# Mutating a nanobody against the sulfur carrier protein ThiS

Target, ThiS from Bacteroidota: MEVLVNNELYAVQQGTTIAALLQFIQITTHKGIAVAINNQVIPKASWADKPLNNADNVTIIRATQGG

Starting nanobody, numbered sequentially along the chain: QVQLQESGGGLVQPGGSLRLSCAASGFSFSTHDTGWFRQAPGKEREFVAASSRRSGITNYADSVKGRFTISTDNAKNTVYLQMNSLNSGDTAVYYCAASPRHIVDPGVESFYSYWGQGTQVTVSS

Every structure and outcome described here was predicted by computer, and none was measured in a laboratory.

1. The first design carried F111I in the binder's CDR3, and the predicted effect was negative. An aromatic ring gave way to a smaller, branched side chain. Neither version could be placed reliably on the target, so contacts offered no explanation, and the starting sequence remained the running best.

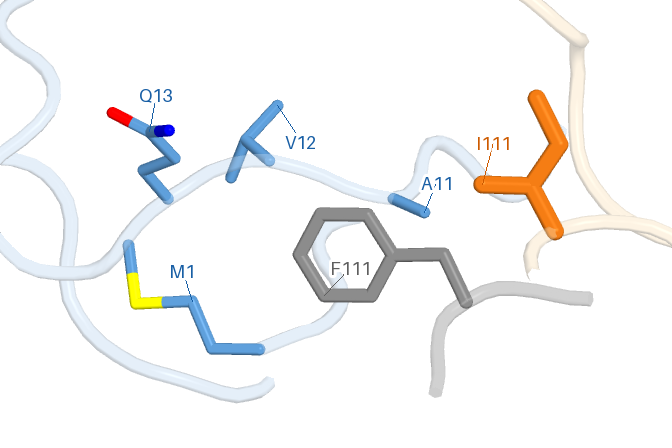
F111I beside target Met1, Ala11, Val12 and Gln13, with the old side chain gray, the new one orange and target residues blue. Dashes in these pictures mark polar contacts in a single prediction; the text follows the consensus of the predictions, so the two can differ.

2. I103V, also in CDR3, made no appreciable difference to the prediction. It shortened a hydrophobic side chain by one carbon, and the binder's position stayed uncertain. The running best kept Ile103.

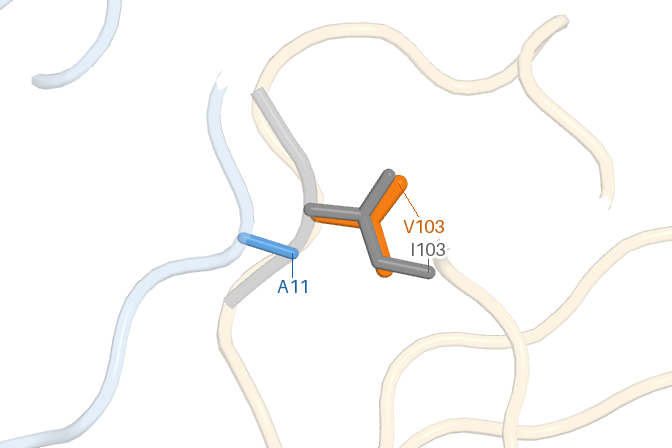
I103V beside target Ala11.

3. The CDR2 mutations S55R and I57S were together about neutral. The long Arg55 lay against target Phe24 and Gln26 and hydrogen-bonded to the Phe24 backbone, while Ser57 made no lasting contact. These contacts brought no overall gain on the poorly placed running best, and neither mutation was kept.

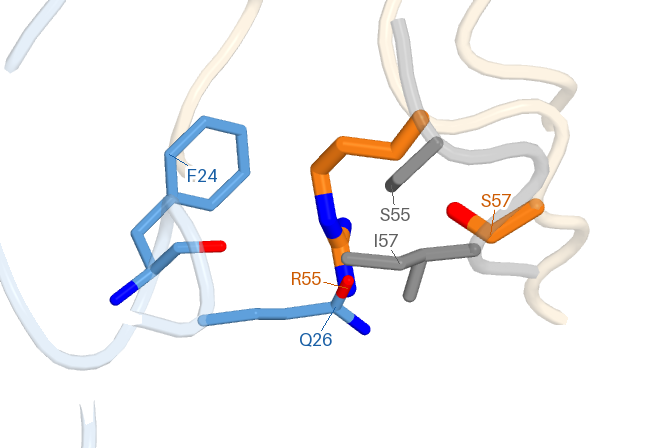
S55R and I57S with target Phe24 and Gln26.

4. H102K with V108D was disfavored by the calculation. The pair put a positive and a negative charge into CDR3, replacing a ring and a small hydrophobic group. With no dependable arrangement before or after, the loss could not be traced to either mutation.

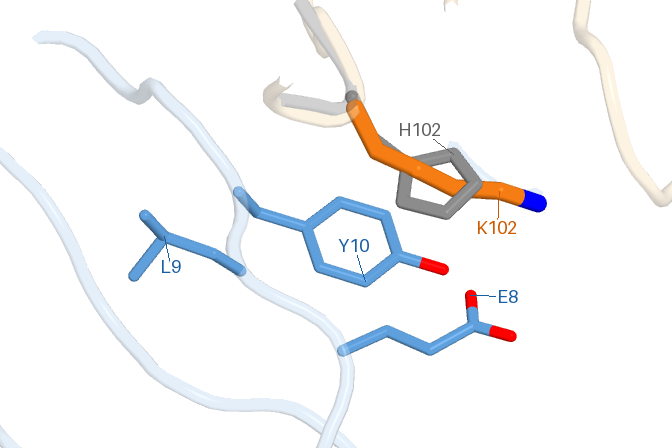
H102K near target Glu8, Leu9 and Tyr10.

5. Combining I57H in CDR2 with V104A in CDR3 left the prediction essentially unchanged. Both removed branched hydrophobic side chains, but the binder still had no settled position, so the tie said little about either site.

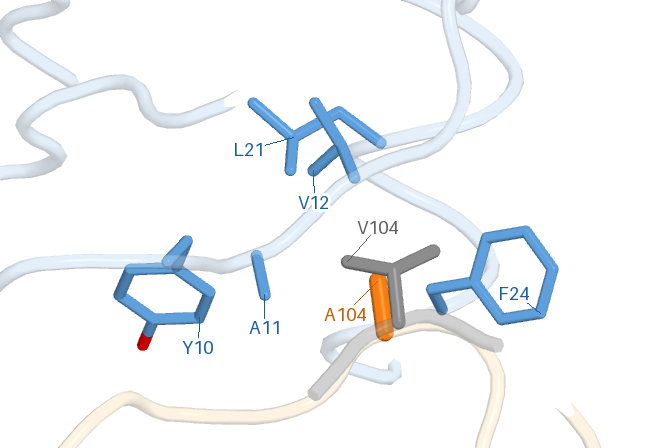
V104A with target Tyr10, Ala11, Val12, Leu21 and Phe24.

6. For S99T with F111Y, the predicted effect was negative. These conservative CDR3 mutations added a methyl and a hydroxyl group, respectively. The complex remained too uncertain to show which was responsible.

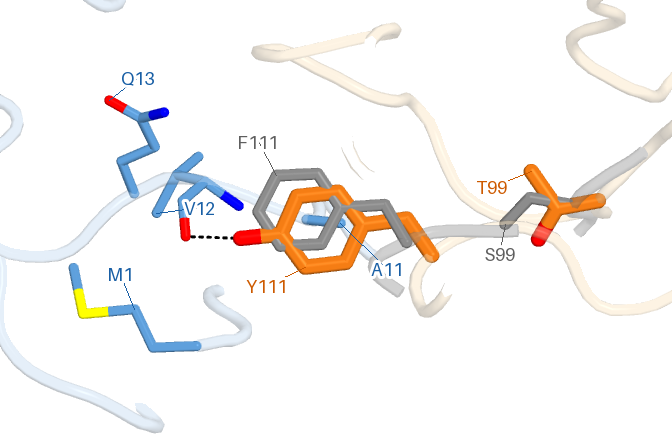
F111Y and S99T with target Met1, Ala11, Val12 and Gln13.

7. The calculation disfavored R101W with F111L. CDR3 exchanged a positive charge for a bulky indole at one site and lost an aromatic ring at the other. No reliable contacts emerged to account for the result.

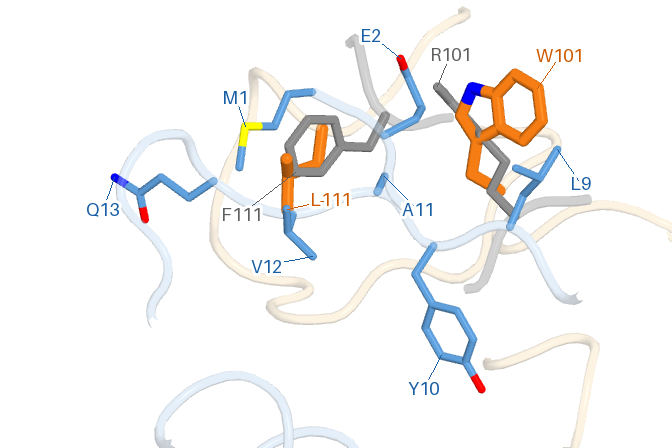
R101W and F111L with target Met1, Glu2 and Leu9 through Gln13.

8. R101Y paired with H102L had a negative predicted effect. The mutations made two neighboring CDR3 positions more hydrophobic, without giving the binder a definite place on the target. The starting sequence was still the running best.

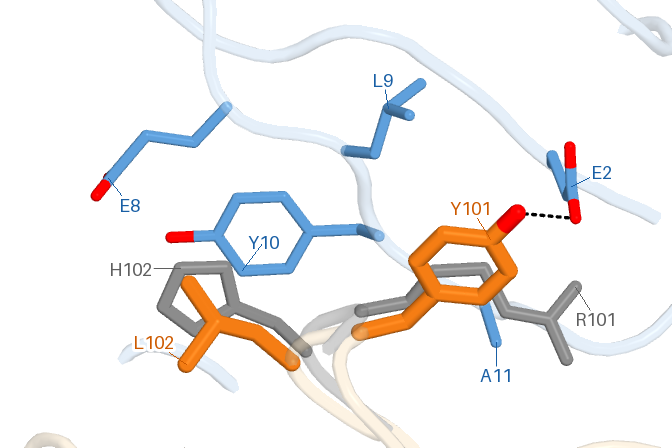
H102L and R101Y with target Glu2 and Glu8 through Ala11.

9. D105E in CDR3 was neither favored nor disfavored. Glutamate kept the negative charge and extended its reach by one carbon, but the arrangement stayed unresolved. Asp105 was retained.

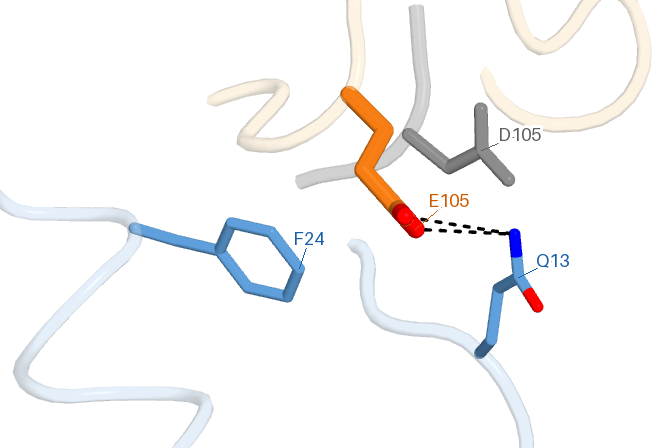
D105E with target Gln13 and Phe24.

10. D105N was favored by the calculation and became the running best. Where Asp105 had no assignable contacts, Asn105 rested against Gln13 in a target loop, hydrogen-bonding to both its backbone and its side chain. Asparagine is about the size of aspartate, but is neutral and can donate hydrogen bonds. Since glutamate had not helped, the amide chemistry probably mattered more than reach.

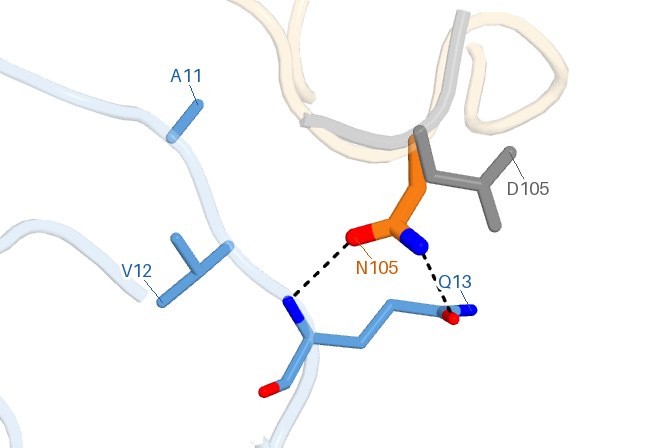
D105N with target Ala11, Val12 and Gln13.

11. H102L, now on its own, had a negative predicted effect. In the running best, binder His102 hydrogen-bonded to target Glu8, packed against Tyr10 and made backbone-to-backbone hydrogen bonds with Leu9 and Ala11, pairing CDR3 with a target strand. With Leu102, the placement became unreliable. Leucine keeps the backbone groups but cannot hydrogen-bond through its side chain, suggesting that the polar ring helped hold the pairing in place.

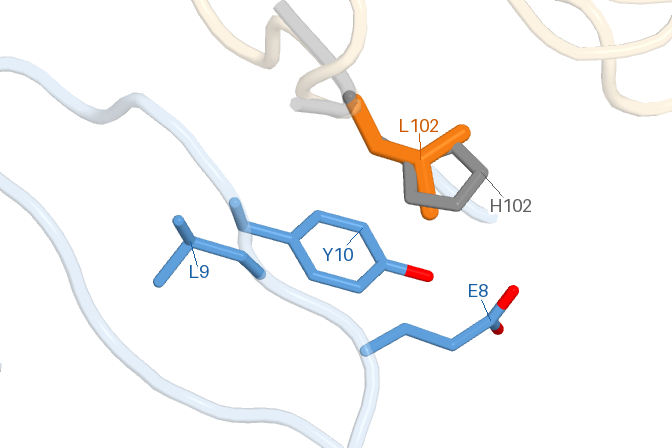
H102L with target Glu8, Leu9 and Tyr10.

12. The calculation strongly disfavored R101D. Binder Arg101 had formed a salt bridge with target Glu2 and lain against Glu2, Leu9 and Ala11, whereas the Asp101 design had no well-defined position. Aspartate is short and negative, so it probably gave up the packing and turned attraction to Glu2 into repulsion.

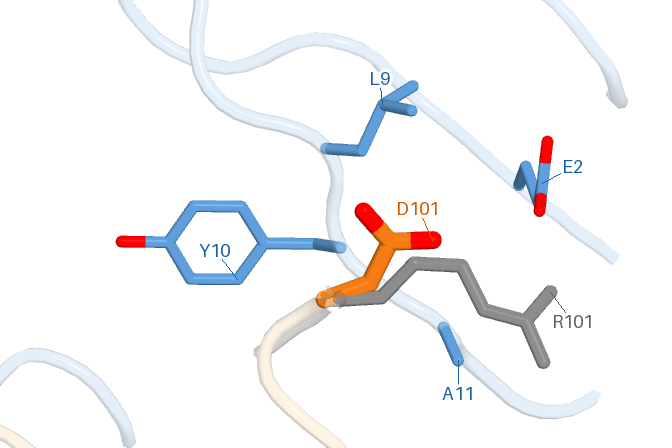
R101D, overlaid on the earlier design's pose, with target Glu2, Leu9, Tyr10 and Ala11.

13. S52R in CDR2 with F111H in CDR3 had a positive predicted effect, and both entered the running best. Ser52 had made no persistent contact, but the longer Arg52 reached Phe24 on a target helix. His111 packed against target Ala11, Val12 and Gln13, as Phe111 had, while offering a more polar ring. Either mutation, or both, could have produced the gain.

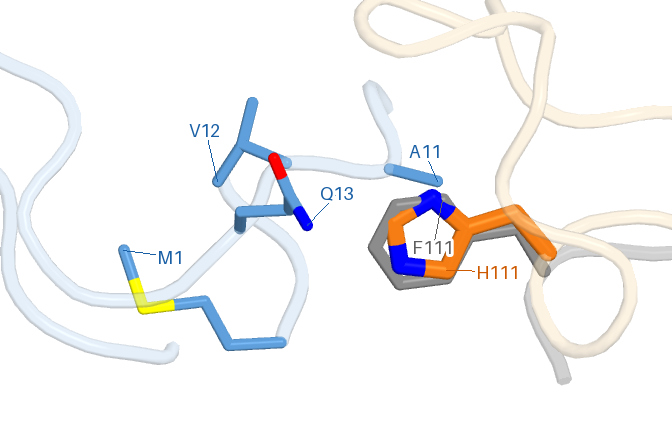
F111H with target Met1, Ala11, Val12 and Gln13.

14. For the CDR2 pair R52M and R53K, the predicted effect was strongly negative. Arg52 had packed against target Phe24, and Arg53 had only grazed Glu8. Afterward the binder could no longer be positioned with confidence. Both mutations removed a flat guanidinium group, which can stack on rings and donate several hydrogen bonds, but their contributions could not be separated.

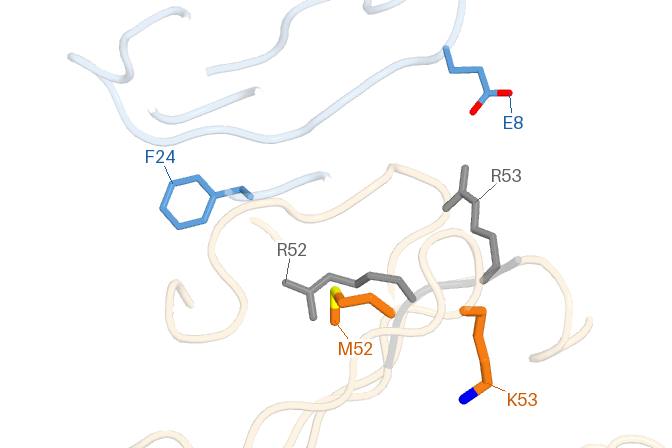
R52M and R53K with target Glu8 and Phe24.

15. R54S in CDR2 with R101F in CDR3 was disfavored. Arg54 had formed a salt bridge with target Glu8, and Ser54 held no contact. Phe101 preserved the packing against target Glu2, Leu9 and Ala11 and added Tyr10, but could not replace the salt bridge to Glu2. The extra packing apparently did not make up for losing both charge pairs.

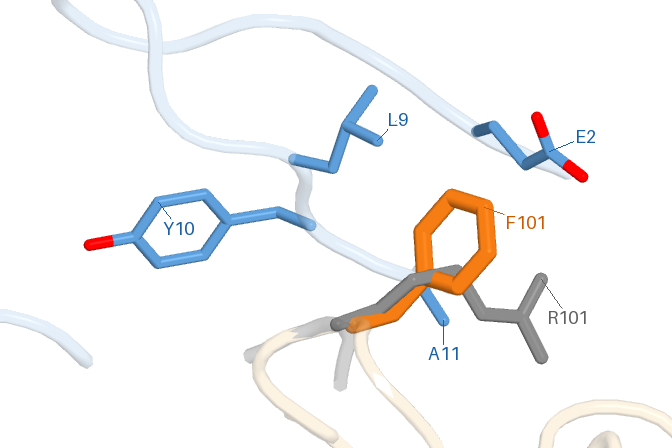
R101F with target Glu2, Leu9, Tyr10 and Ala11.

16. I103V, applied to the current running best, was favored and carried forward. Binder Ile103 and Val103 both only brushed target Ala11 and Phe24, but Arg52 gained a hydrogen bond to the Phe24 backbone. The smaller residue may have let the binder settle slightly differently. The same mutation had been neutral in design 2, perhaps because there was then no settled interface to refine.

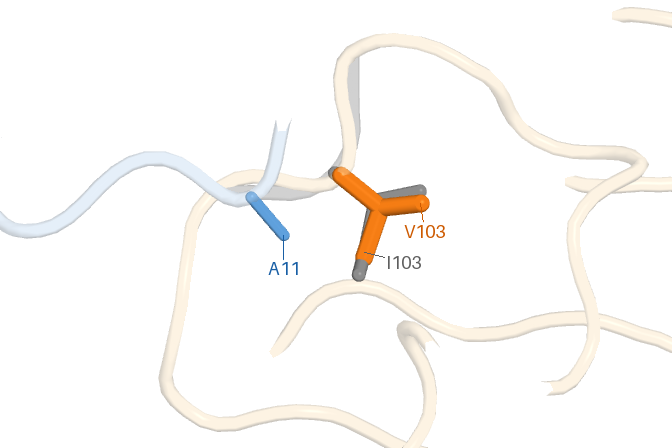
I103V beside target Ala11.

17. V103M was strongly disfavored by the calculation. Met103 made the same glancing contacts with target Ala11 and Phe24, but binder Val104 lost its packing against Tyr10, and His111 its packing against Gln13. Together with the gain from shortening isoleucine, this suggested that extra length here shifted CDR3 and disturbed other contacts.

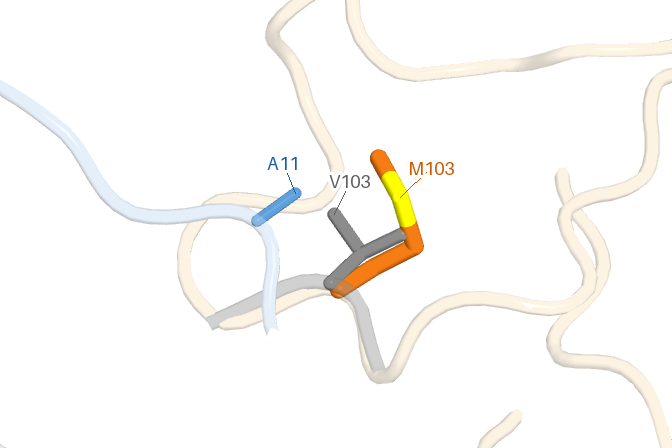
V103M beside target Ala11.

18. V104I had a large negative predicted effect. Binder Val104 had packed against target Tyr10, Ala11, Val12 and Phe24, between strand and helix, with a backbone-to-backbone hydrogen bond to Ala11. Ile104 kept all of this except the packing against Ala11. The site may have been too snug for another carbon, although this small change in contacts did not fully explain so large a penalty.

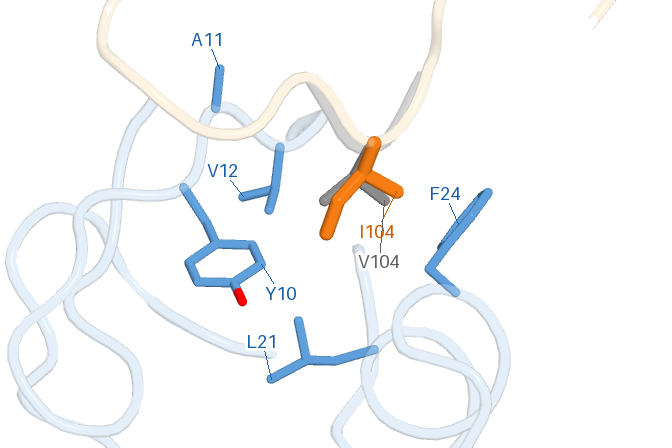
V104I with target Tyr10, Ala11, Val12, Leu21 and Phe24.

19. With R52P in CDR2, the predicted effect was negative, and Arg52 was retained. Arginine had packed against target Phe24 and hydrogen-bonded to its backbone, while Pro52 made no sustained contact. Proline is short and donates no hydrogen bonds, which probably explained the loss, though it may also have strained CDR2.

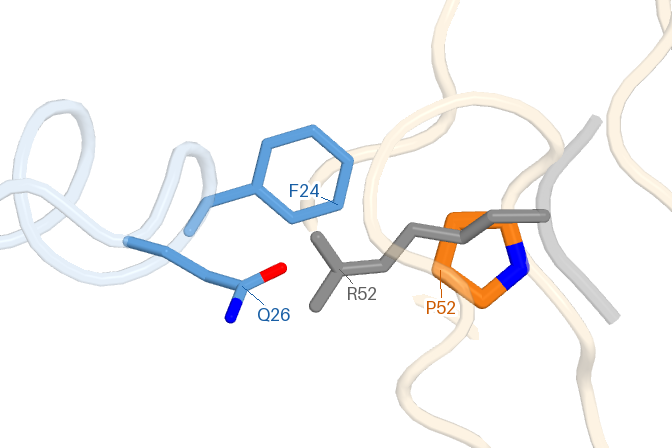
R52P with target Phe24 and Gln26.

The overall best was design 16, carrying S52R, I103V, D105N and F111H. The calculation favored it far above the starting nanobody, although confidence in its interface was only moderate.

Final sequence: QVQLQESGGGLVQPGGSLRLSCAASGFSFSTHDTGWFRQAPGKEREFVAASRRRSGITNYADSVKGRFTISTDNAKNTVYLQMNSLNSGDTAVYYCAASPRHVVNPGVESHYSYWGQGTQVTVSS

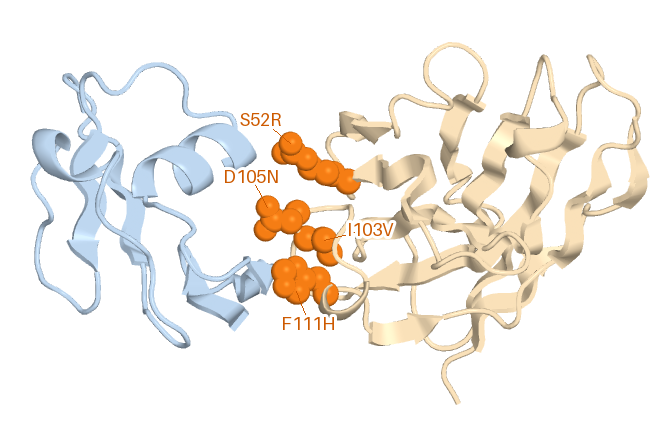
The whole final complex, with the target pale blue, the binder pale orange and side chains that differ from the start as orange spheres.

The predictions favored a binder whose CDR3 paired backbone to backbone with the target strand at Leu9 and Ala11, through binder positions 102 and 104. Position 102 suited a polar ring that could hydrogen-bond to Glu8 while packing against Tyr10 and Phe24, and position 104 suited a compact valine between strand and helix. Target Glu2 and Glu8 were met by positive charges, binder Arg101 and Arg54, respectively.

Around target Gln13, the calculation preferred a neutral amide at binder position 105. Binder Val108 and His111 packed there too, and His111 hydrogen-bonded to the Val12 backbone, though its benefit was never isolated. Target Phe24 was best served by a long hydrogen-bond donor, binder Arg52, while Ile57 rested against Gln26.

The predictions argued against an acid at binder position 101 or 105, leucine at 102, proline at 52, and giving up both salt bridges for more packing. They also favored keeping both 103 and 104 as valine, since even modestly larger side chains fared worse.